# Designing a nanobody against a STAS domain protein

The target is a STAS domain protein from Methanoregulaceae.

Target sequence: MELQCENRGEIRVVRVSGRIDSSNADEFSRDIRRVITGGSRQLLLDFAGVPYINSAGLRAVLVAAKSLKMPGDRCVICGLSPEVKEIFELAGFMNILRTYPSVDDAITHW

Starting nanobody, numbered sequentially along the chain: QVQLVESGGGSVQAGGSLRLSCAASGSTSSINGVGWYRQAPGKQRELVAAINSGGYIYYADFVKGRFTISRDNAKNTVYLQMNSLKPEDTAVYYCKALALDYGWSGEIYFYWGQGTQVTVSS

Here is the predicted structure of the unmutated complex.
């Protein structure tokens, strides 16, 4: 699992590549927390490279979304595979997080 | 392991109402969320509504305002109240549960019911 970061204006785009499982979920959580504590308040998580996520990974995403609750904060996800999207739907994430098919779609509708 | 049994399907005229039930048994404490899906002839299965253990509710855009999802924790049952039914709502309705393994692996499991037919005539 690897993270790559870039900026699109004020939006911090975090591209996640690889499985999020028991071997790396703690690392994933720490890395996302660093992006937020580093001052990024407009966060786009690009999951196009994520084929699987476990319960710890889901918790890390939830913590990130809850950390960005102040006026003007935003946490958005894009690129969910059908399987991962279904997990987010049933876990109740669709009421907490906006989702889009791609980075470009998310930025267009920011 | 979790078992899901749907009930409440049937035939109704347009404008009518039906209440679907999804009763869960087995290791029900592991259930984190339950969703209702439907599949009409010749179409792909689609999510209708979902409710999680924390009470968060999701509705697909096409059913907002007509359907209500709810749960009764004492009966381990999730309901879909369907009002103002249209012929386009004709489908087999399935419930699906998301269960979380609280062990070291953190594995996620899905369970399906067998489905219940809803038929809405004009």
């Amino acid at each position: 699992m690897e993270l790559q970061c870039e900026n699109r204006g004020e939006i911090r785009v975090v591209r996640v590549s690889g499985r999020i499982d028991s071997s790396n979920a703690d690392e994933f959580s720490r890395d996302i927390r660093r992006v937020i504590t580093g001052g990024s308040r407009q966060l786009l998580l690009d999951f196009a490279g994520v084929p699987y996520i476990n319960s710890a990974g889901l918790r890390a995403v939830l913590v990130a979304a809850k950390s960005l609750k102040m006026p003007g904060d935003r946490c958005v996800i894009c690129g969910l595979s059908p399987e991962v999207k279904e997990i987010f739907e049933l876990a109740g994430f669709m009421n907490i997080l906006r989702t889009y098919p791609s980075v470009d779609d998310a930025i267009t509708h920011w | 392991q979790v078992q899901l049994v749907e009930s409440g399907g049937g035939s109704v005229q347009a404008g009518g109402s039906l209440r679907l039930s999804c009763a869960a048994s087995g290791s029900t404490s592991s259930i984190n969320g339950v969703g209702w899906y439907r599949q009409a002839p010749g179409k792909q299965r689609e999510l209708v509504a979902a409710i999680n253990s924390g009470g968060y509710i999701y509705y697909a855009d096409f059913v907002k305002g007509r359907f209500t999802i709810s749960r009764d924790n004492a009966k381990n049952t999730v309901y879909l109240q369907m009002n103002s039914l249209k012929p386009e709502d004709t489908a087999v309705y399935y419930c699906k549960a998301l269960a979380l393994d609280y062990g070291w692996s953190g594995e996620i499991y899905f369970y399906w019911g067998q489905g219940t037919q809803v038929t809405v005539s004009s």

All structures and changes in binding described here come from computation, not from measurement.

## Design 1

The binder receives three CDR3 substitutions: D to F at position 101, S to N at 105 and G to L at 106. D101 only grazes target S55, while S105 and G106 make backbone hydrogen bonds to target N54 and S55, respectively.

Predicted affinity decreases, so the starting nanobody remains the reference, the best design so far. The variant has no reliable pose, leaving the cause unclear.

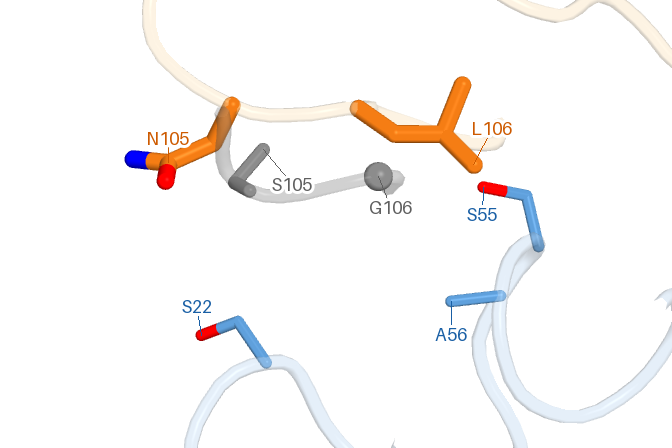
G106L and S105N are overlaid on the reference pose near target S22, S55 and A56, with old side chains gray, new ones orange and target residues blue. The close-ups each come from a single predicted structure, whose polar contacts are dashed; some don't hold up in repeat predictions, and the text doesn't count them.

## Design 2

The substitutions are N to Y at position 32 in CDR1, N to D at 52 in CDR2 and S to R at 105. N32 brushes target L90 and A91, N52 rests on A91 and hydrogen-bonds to its backbone, and S105 bonds to target N54.

Computed binding is about the same, and the reference stays. Y32 packs against A91, but D52 largely loses its grip there, so gain and loss may cancel. R105 keeps the backbone bond, which needs no particular side chain.

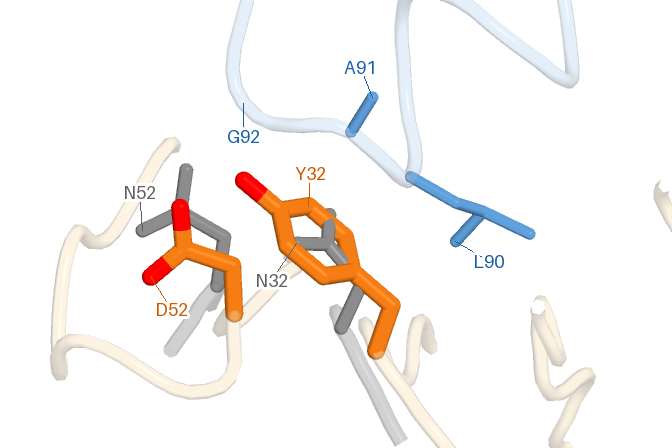
N52D and N32Y are shown beside target L90, A91 and G92.

## Design 3

Here the binder changes from A to D at position 50 in CDR2 and from E to I at 107 in CDR3. A50 lightly touches target E89 and L90, and E107 hydrogen-bonds to target Y52.

This is a far poorer predicted binder, with no dependable pose. An aspartate beside acidic E89 and nonpolar L90 is plausibly unfavorable, and isoleucine cannot make a side-chain hydrogen bond. Either could be responsible.

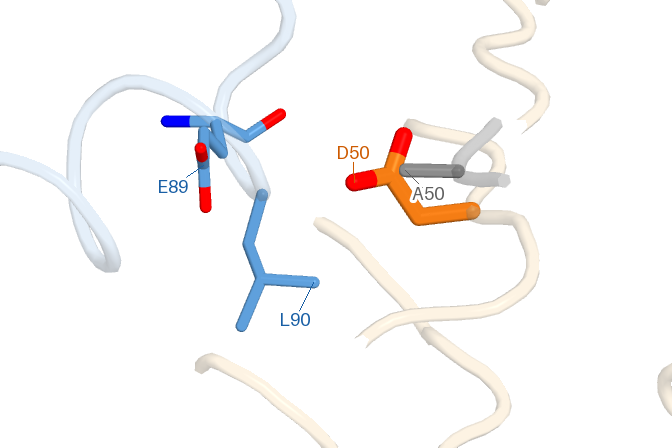
A50D is shown next to target E89 and L90.

## Design 4

This design combines N to S at position 52, Y to F at 56 in CDR2 and Y to F at 102 in CDR3. N52 bonds to target A91, Y56 leans on target I96, and Y102 has no lasting target contact.

The combination is predicted to boost binding and becomes the reference. S52 packs on A91 without the hydrogen bond, F56 shifts onto target G92 and N95, and F102 settles against target S55 and R59. Binder A50 also gains packing on L90, and D101 a backbone bond to S55. Removing the hydroxyls may help the rings lie against the target, though no substitution is tested alone.

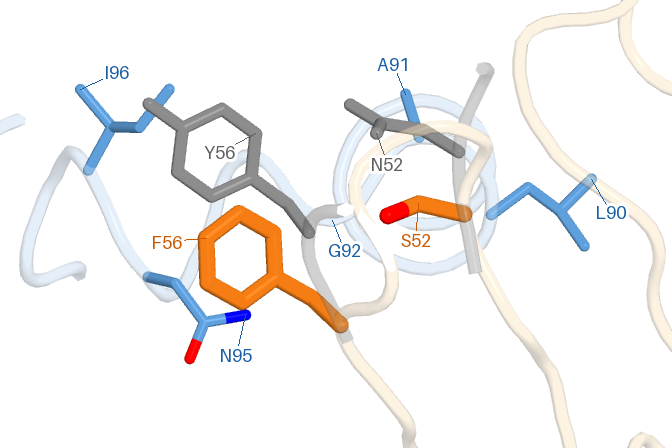
Y56F and N52S appear with target L90, A91, G92, N95 and I96.

## Design 5

Next come N to Y at position 32, L to F at 98 in CDR3 and G to F at 106. N32 skims target L90 and A91, L98 nestles against target I87, L90 and A91, and G106 bonds through its backbone to target S55.

Computed binding goes down sharply, and no trustworthy pose emerges. Y32 was tolerated in design 2, so suspicion falls on the phenylalanines, which may be too bulky for these sites.

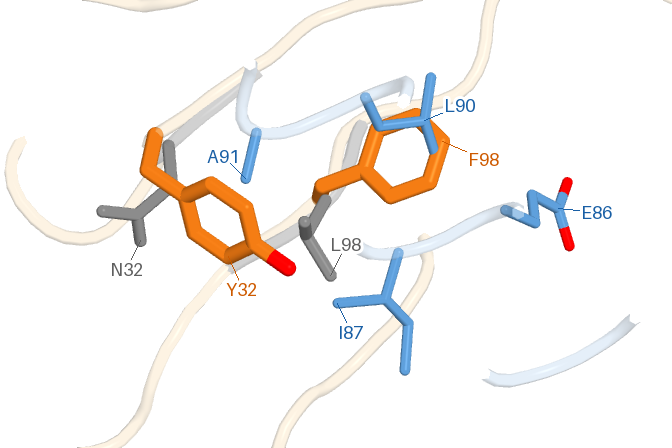
L98F and N32Y are overlaid on the reference pose by target E86, I87, L90 and A91.

## Design 6

The binder takes G to K at position 35 in CDR1, F to E at 102 and G to P at 106. G35 just reaches target L90, F102 lies on target S55 and R59, and G106 pairs with the S55 backbone.

Predicted affinity decreases greatly, and the pose is uncertain. Each change has a possible cost: lysine brings bulk and charge toward L90, glutamate removes the aromatic surface, and proline has no backbone NH to donate.

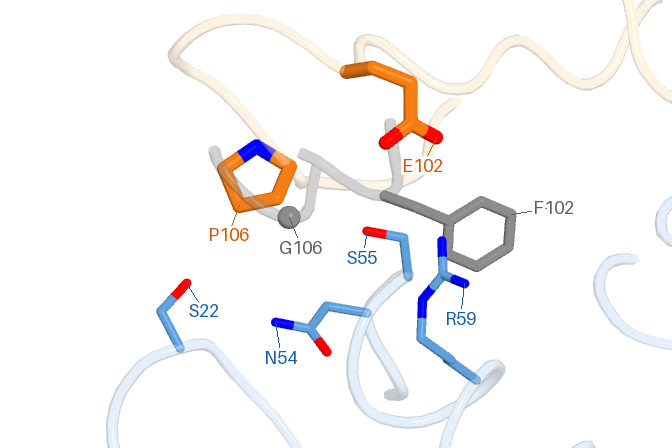
G106P and F102E are shown with target S22, N54, S55 and R59.

## Design 7

The substitutions are F to L at position 56, D to S at 101 and G to L at 106. F56 covers target G92 and N95, while D101 and G106 both make backbone bonds to target S55.

The result is a poorer predicted binder. L56 keeps the same partners, and L106 retains the backbone pairing while adding contact with target A56. However, S101 loses its bond to S55, and binder S52 comes off A91. These losses may outweigh the new packing.

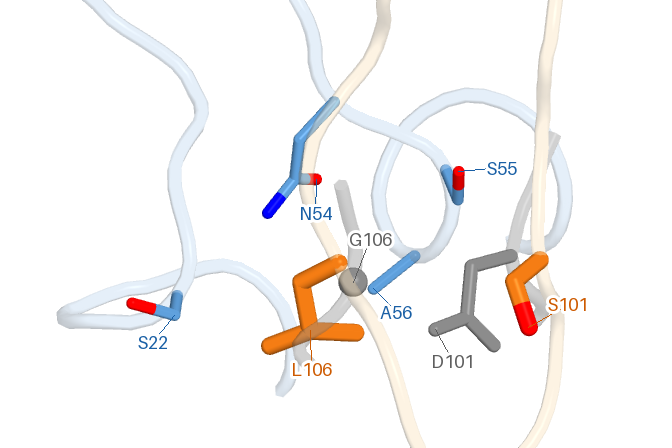
G106L and D101S sit near target S22, N54, S55 and A56.

## Design 8

This design has N to D at position 32 and W to Y at 104 in CDR3. N32 is at the fringe of target L90 and A91, and W104 makes no persistent contact.

Computed binding goes up, and both substitutions enter the reference. Neither new residue gains a contact, but binder Y58 now packs on target E89 and binder L100 on target F93. The effect may be indirect, through the way the loops sit.

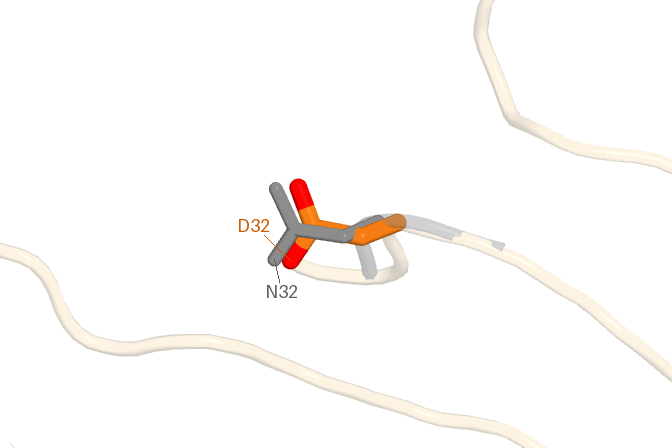
N32D is shown with no target residue close enough to draw.

## Design 9

The binder changes from V to W at position 34 in CDR1, A to I at 50 and G to I at 106. V34 grazes target L90, A50 packs against it, and G106 pairs with target S55.

These substitutions are predicted to diminish binding severely, and no pose is convincing. All three add bulk. The space around L90 may be tight, and a beta-branched isoleucine may strain the backbone at 106.

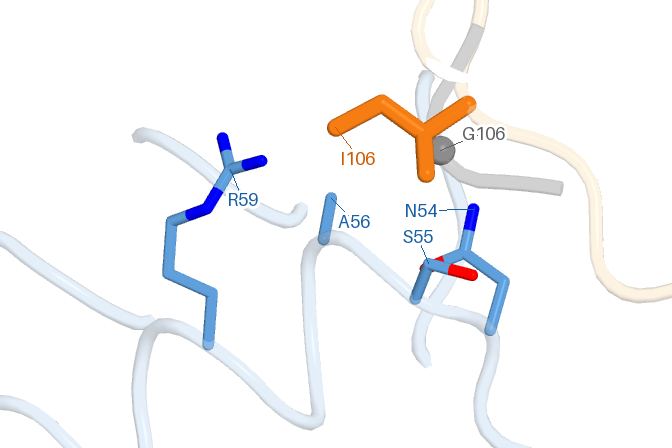
G106I is shown among target N54, S55, A56 and R59.

## Design 10

CDR3 receives L to S at position 98, G to L at 106 and F to R at 110. L98 and F110 both pack on target I87 and L90, L98 also reaches A91, and G106 bonds to target S55.

Predicted affinity decreases steeply, and the nanobody is modelled in a different pose. S98 hydrogen-bonds to target H109, L106 touches target Y100, and R110 forms a salt bridge with target D105. Replacing two hydrophobic residues with polar ones probably removes the anchor at the original site, and the new contacts do not compensate.

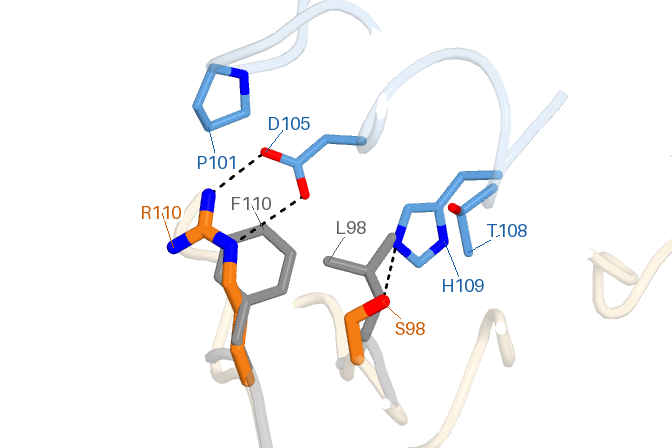
L98S and F110R are shown near target P101, D105, T108 and H109, with the reference binder laid onto the variant's pose.

## Design 11

Here the substitutions are D to W at position 32, I to W at 51 in CDR2 and L to G at 98. D32 and I51 are in marginal contact with target L90, whereas L98 sits against target I87, L90 and A91.

Computed binding goes down a long way, with no credible pose. Glycine likely leaves the hydrophobic patch uncovered, although either tryptophan could also disturb the loops.

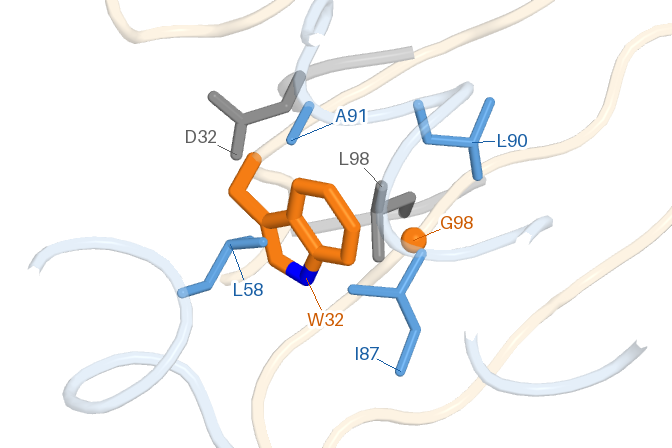
D32W and L98G appear beside target L58, I87, L90 and A91.

## Design 12

The binder takes G to L at both position 54 in CDR2 and position 106. G54 has no stable target contact, and G106 pairs with the backbone of target S55.

Predicted affinity is essentially unchanged, so design 8 remains the reference. L54 stays off the target, while L106 keeps the pairing and adds packing on A56. Leucine evidently fits at 106, which suggests that its companion substitutions drove the losses in designs 1, 7 and 10.

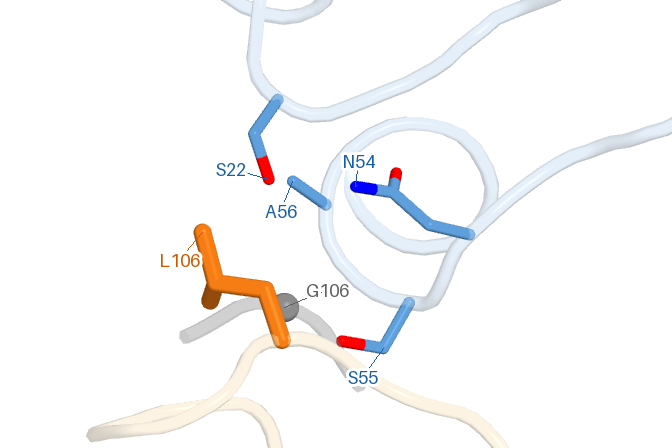
G106L is shown with target S22, N54, S55 and A56.

## Design 13

G to L at positions 54 and 106 returns, joined by A to I at 99 in CDR3. Neither G54 nor A99 holds a target contact, and G106 bonds to target S55.

This is a better predicted binder, and all three substitutions are carried forward. L106 again packs on A56, binder E107 regains its bond to target Y52, and binder I108 reaches target L58. I99 is the only difference from design 12, so it earns the credit in this background. Since it makes no steady target contact, it may act by supporting the shape of CDR3.

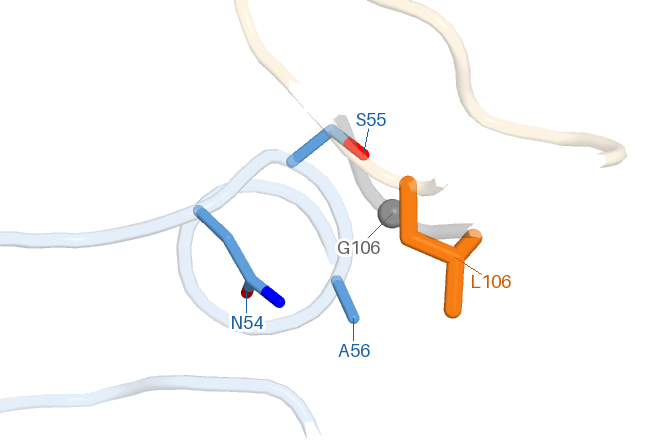
G106L is shown against target N54, S55 and A56.

## Design 14

The substitutions are F to R at position 56, D to N at 101 and L to I at 106. F56 rests on target G92 and N95, D101 and L106 bond to target S55, and L106 also packs on A56.

Together they are predicted to diminish binding greatly, and the pose cannot be placed with confidence. Isoleucine at 106 again accompanies a large loss, hinting that branching near the backbone is unwelcome, but R56 or N101 could equally be responsible.

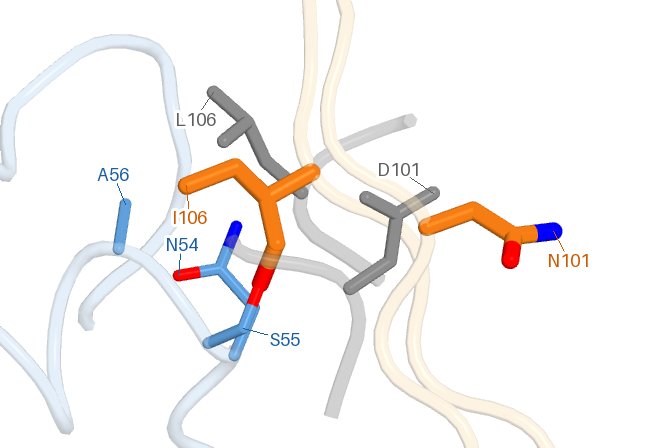
L106I and D101N appear near target N54, S55 and A56.

## Design 15

CDR3 changes from L to I at position 98, L to F at 100 and F to N at 102. L98 contacts target I87, L90 and A91, and L100 touches target F93. F102 packs on target S55 and R59, with a backbone bond to R59.

Computed binding goes down substantially. I98 no longer reaches A91, F100 trades F93 for S55, L58 and A91, and N102 lets go of R59 and scarcely meets S55. The fit seems to depend on side-chain shape as well as hydrophobicity.

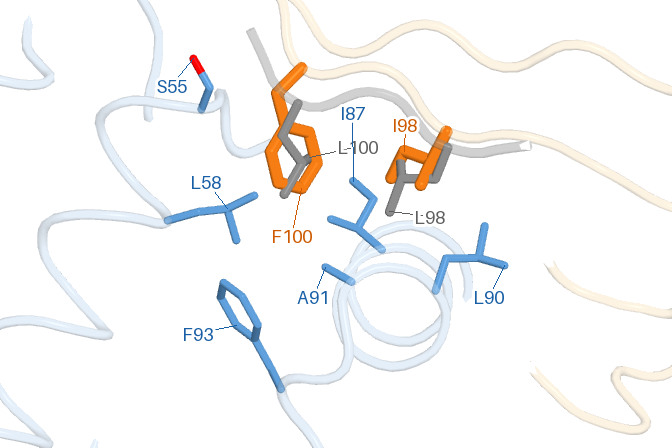
L100F and L98I are shown with target S55, L58, I87, L90, A91 and F93.

## Design 16

This design pairs V to I at position 34 with L to G at 106. V34 brushes target L90, and L106 bonds to target S55 and packs on A56.

Predicted affinity holds roughly level, and the reference is kept. I34 remains peripheral, while G106 loses A56 but preserves the backbone pairing. Some neighboring CDR3 contacts disappear, and binder E107 gains a backbone bond to S55. As in design 12, the leucine side chain at 106 appears optional.

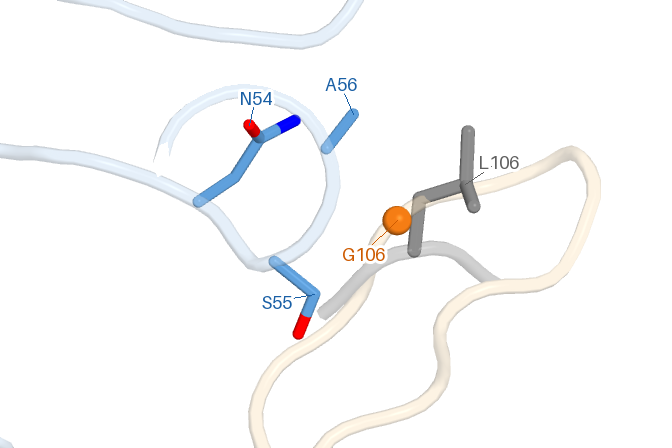
L106G is shown beside target N54, S55 and A56.

## Design 17

The binder takes Y to F at position 58 in CDR2 and F to I at 102. Y58 only lightly meets target E89 in the reference, while F102 packs on target S55 and R59 and bonds to R59.

The variant is a poorer predicted binder. F58 packs on E89, but I102 hardly reaches R59, and binder L106 loses one of its bonds to S55. A flat ring probably covers this surface better than a short, branched side chain.

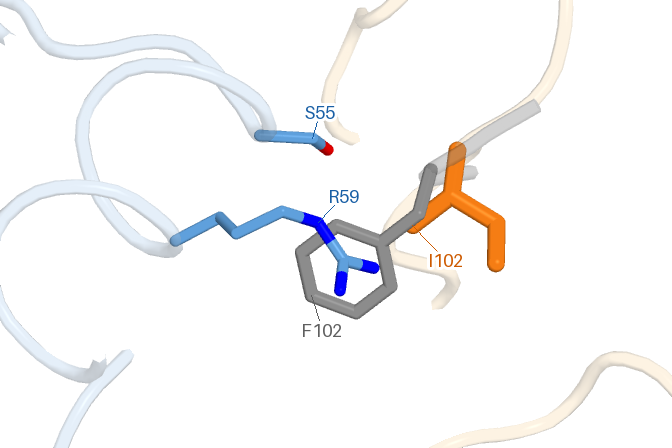
F102I is shown next to target S55 and R59.

## What the predictions favor

Design 13 is the best overall, a far better predicted binder than the starting nanobody, with moderate confidence in its modelled interface. It carries binder residues D32, S52, L54, F56, I99, F102, Y104 and L106.

Final sequence: QVQLVESGGGSVQAGGSLRLSCAASGSTSSIDGVGWYRQAPGKQRELVAAISSLGFIYYADFVKGRFTISRDNAKNTVYLQMNSLKPEDTAVYYCKALILDFGYSLEIYFYWGQGTQVTVSS

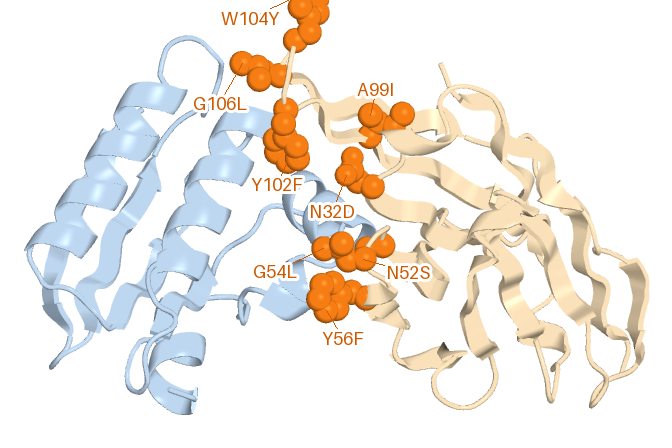
The final complex shows the target in pale blue, the binder in pale orange and the side chains that differ from the start as orange spheres.

The predictions favor hydrophobic cover for the target's helical patch at I87, L90 and A91. Binder L98 and F110 supply it, flanked by small A50 and S52. Nearby, binder L100 meets target F93 and binder F56 covers G92 and N95. At the acidic edge, binder Y37 and K96 give target E86 a hydrogen bond and a salt bridge, although these two positions were never varied.

Around target S55, the predictions favor backbone hydrogen bonds from binder D101 and from glycine or leucine at 106, with phenylalanine at 102 lying against R59. Binder E107 bonds to target Y52, and binder I108 packs between N54, S55, L58 and I87. Away from direct contact, isoleucine at binder position 99 is favored, perhaps as loop support.

The changes to avoid are less certain, because they were tested in combination. Predicted binding fell in every design that replaced binder L98, D101 or F102, put proline, isoleucine or phenylalanine at 106, or placed bulk or charge at 35 or 50, beside target L90.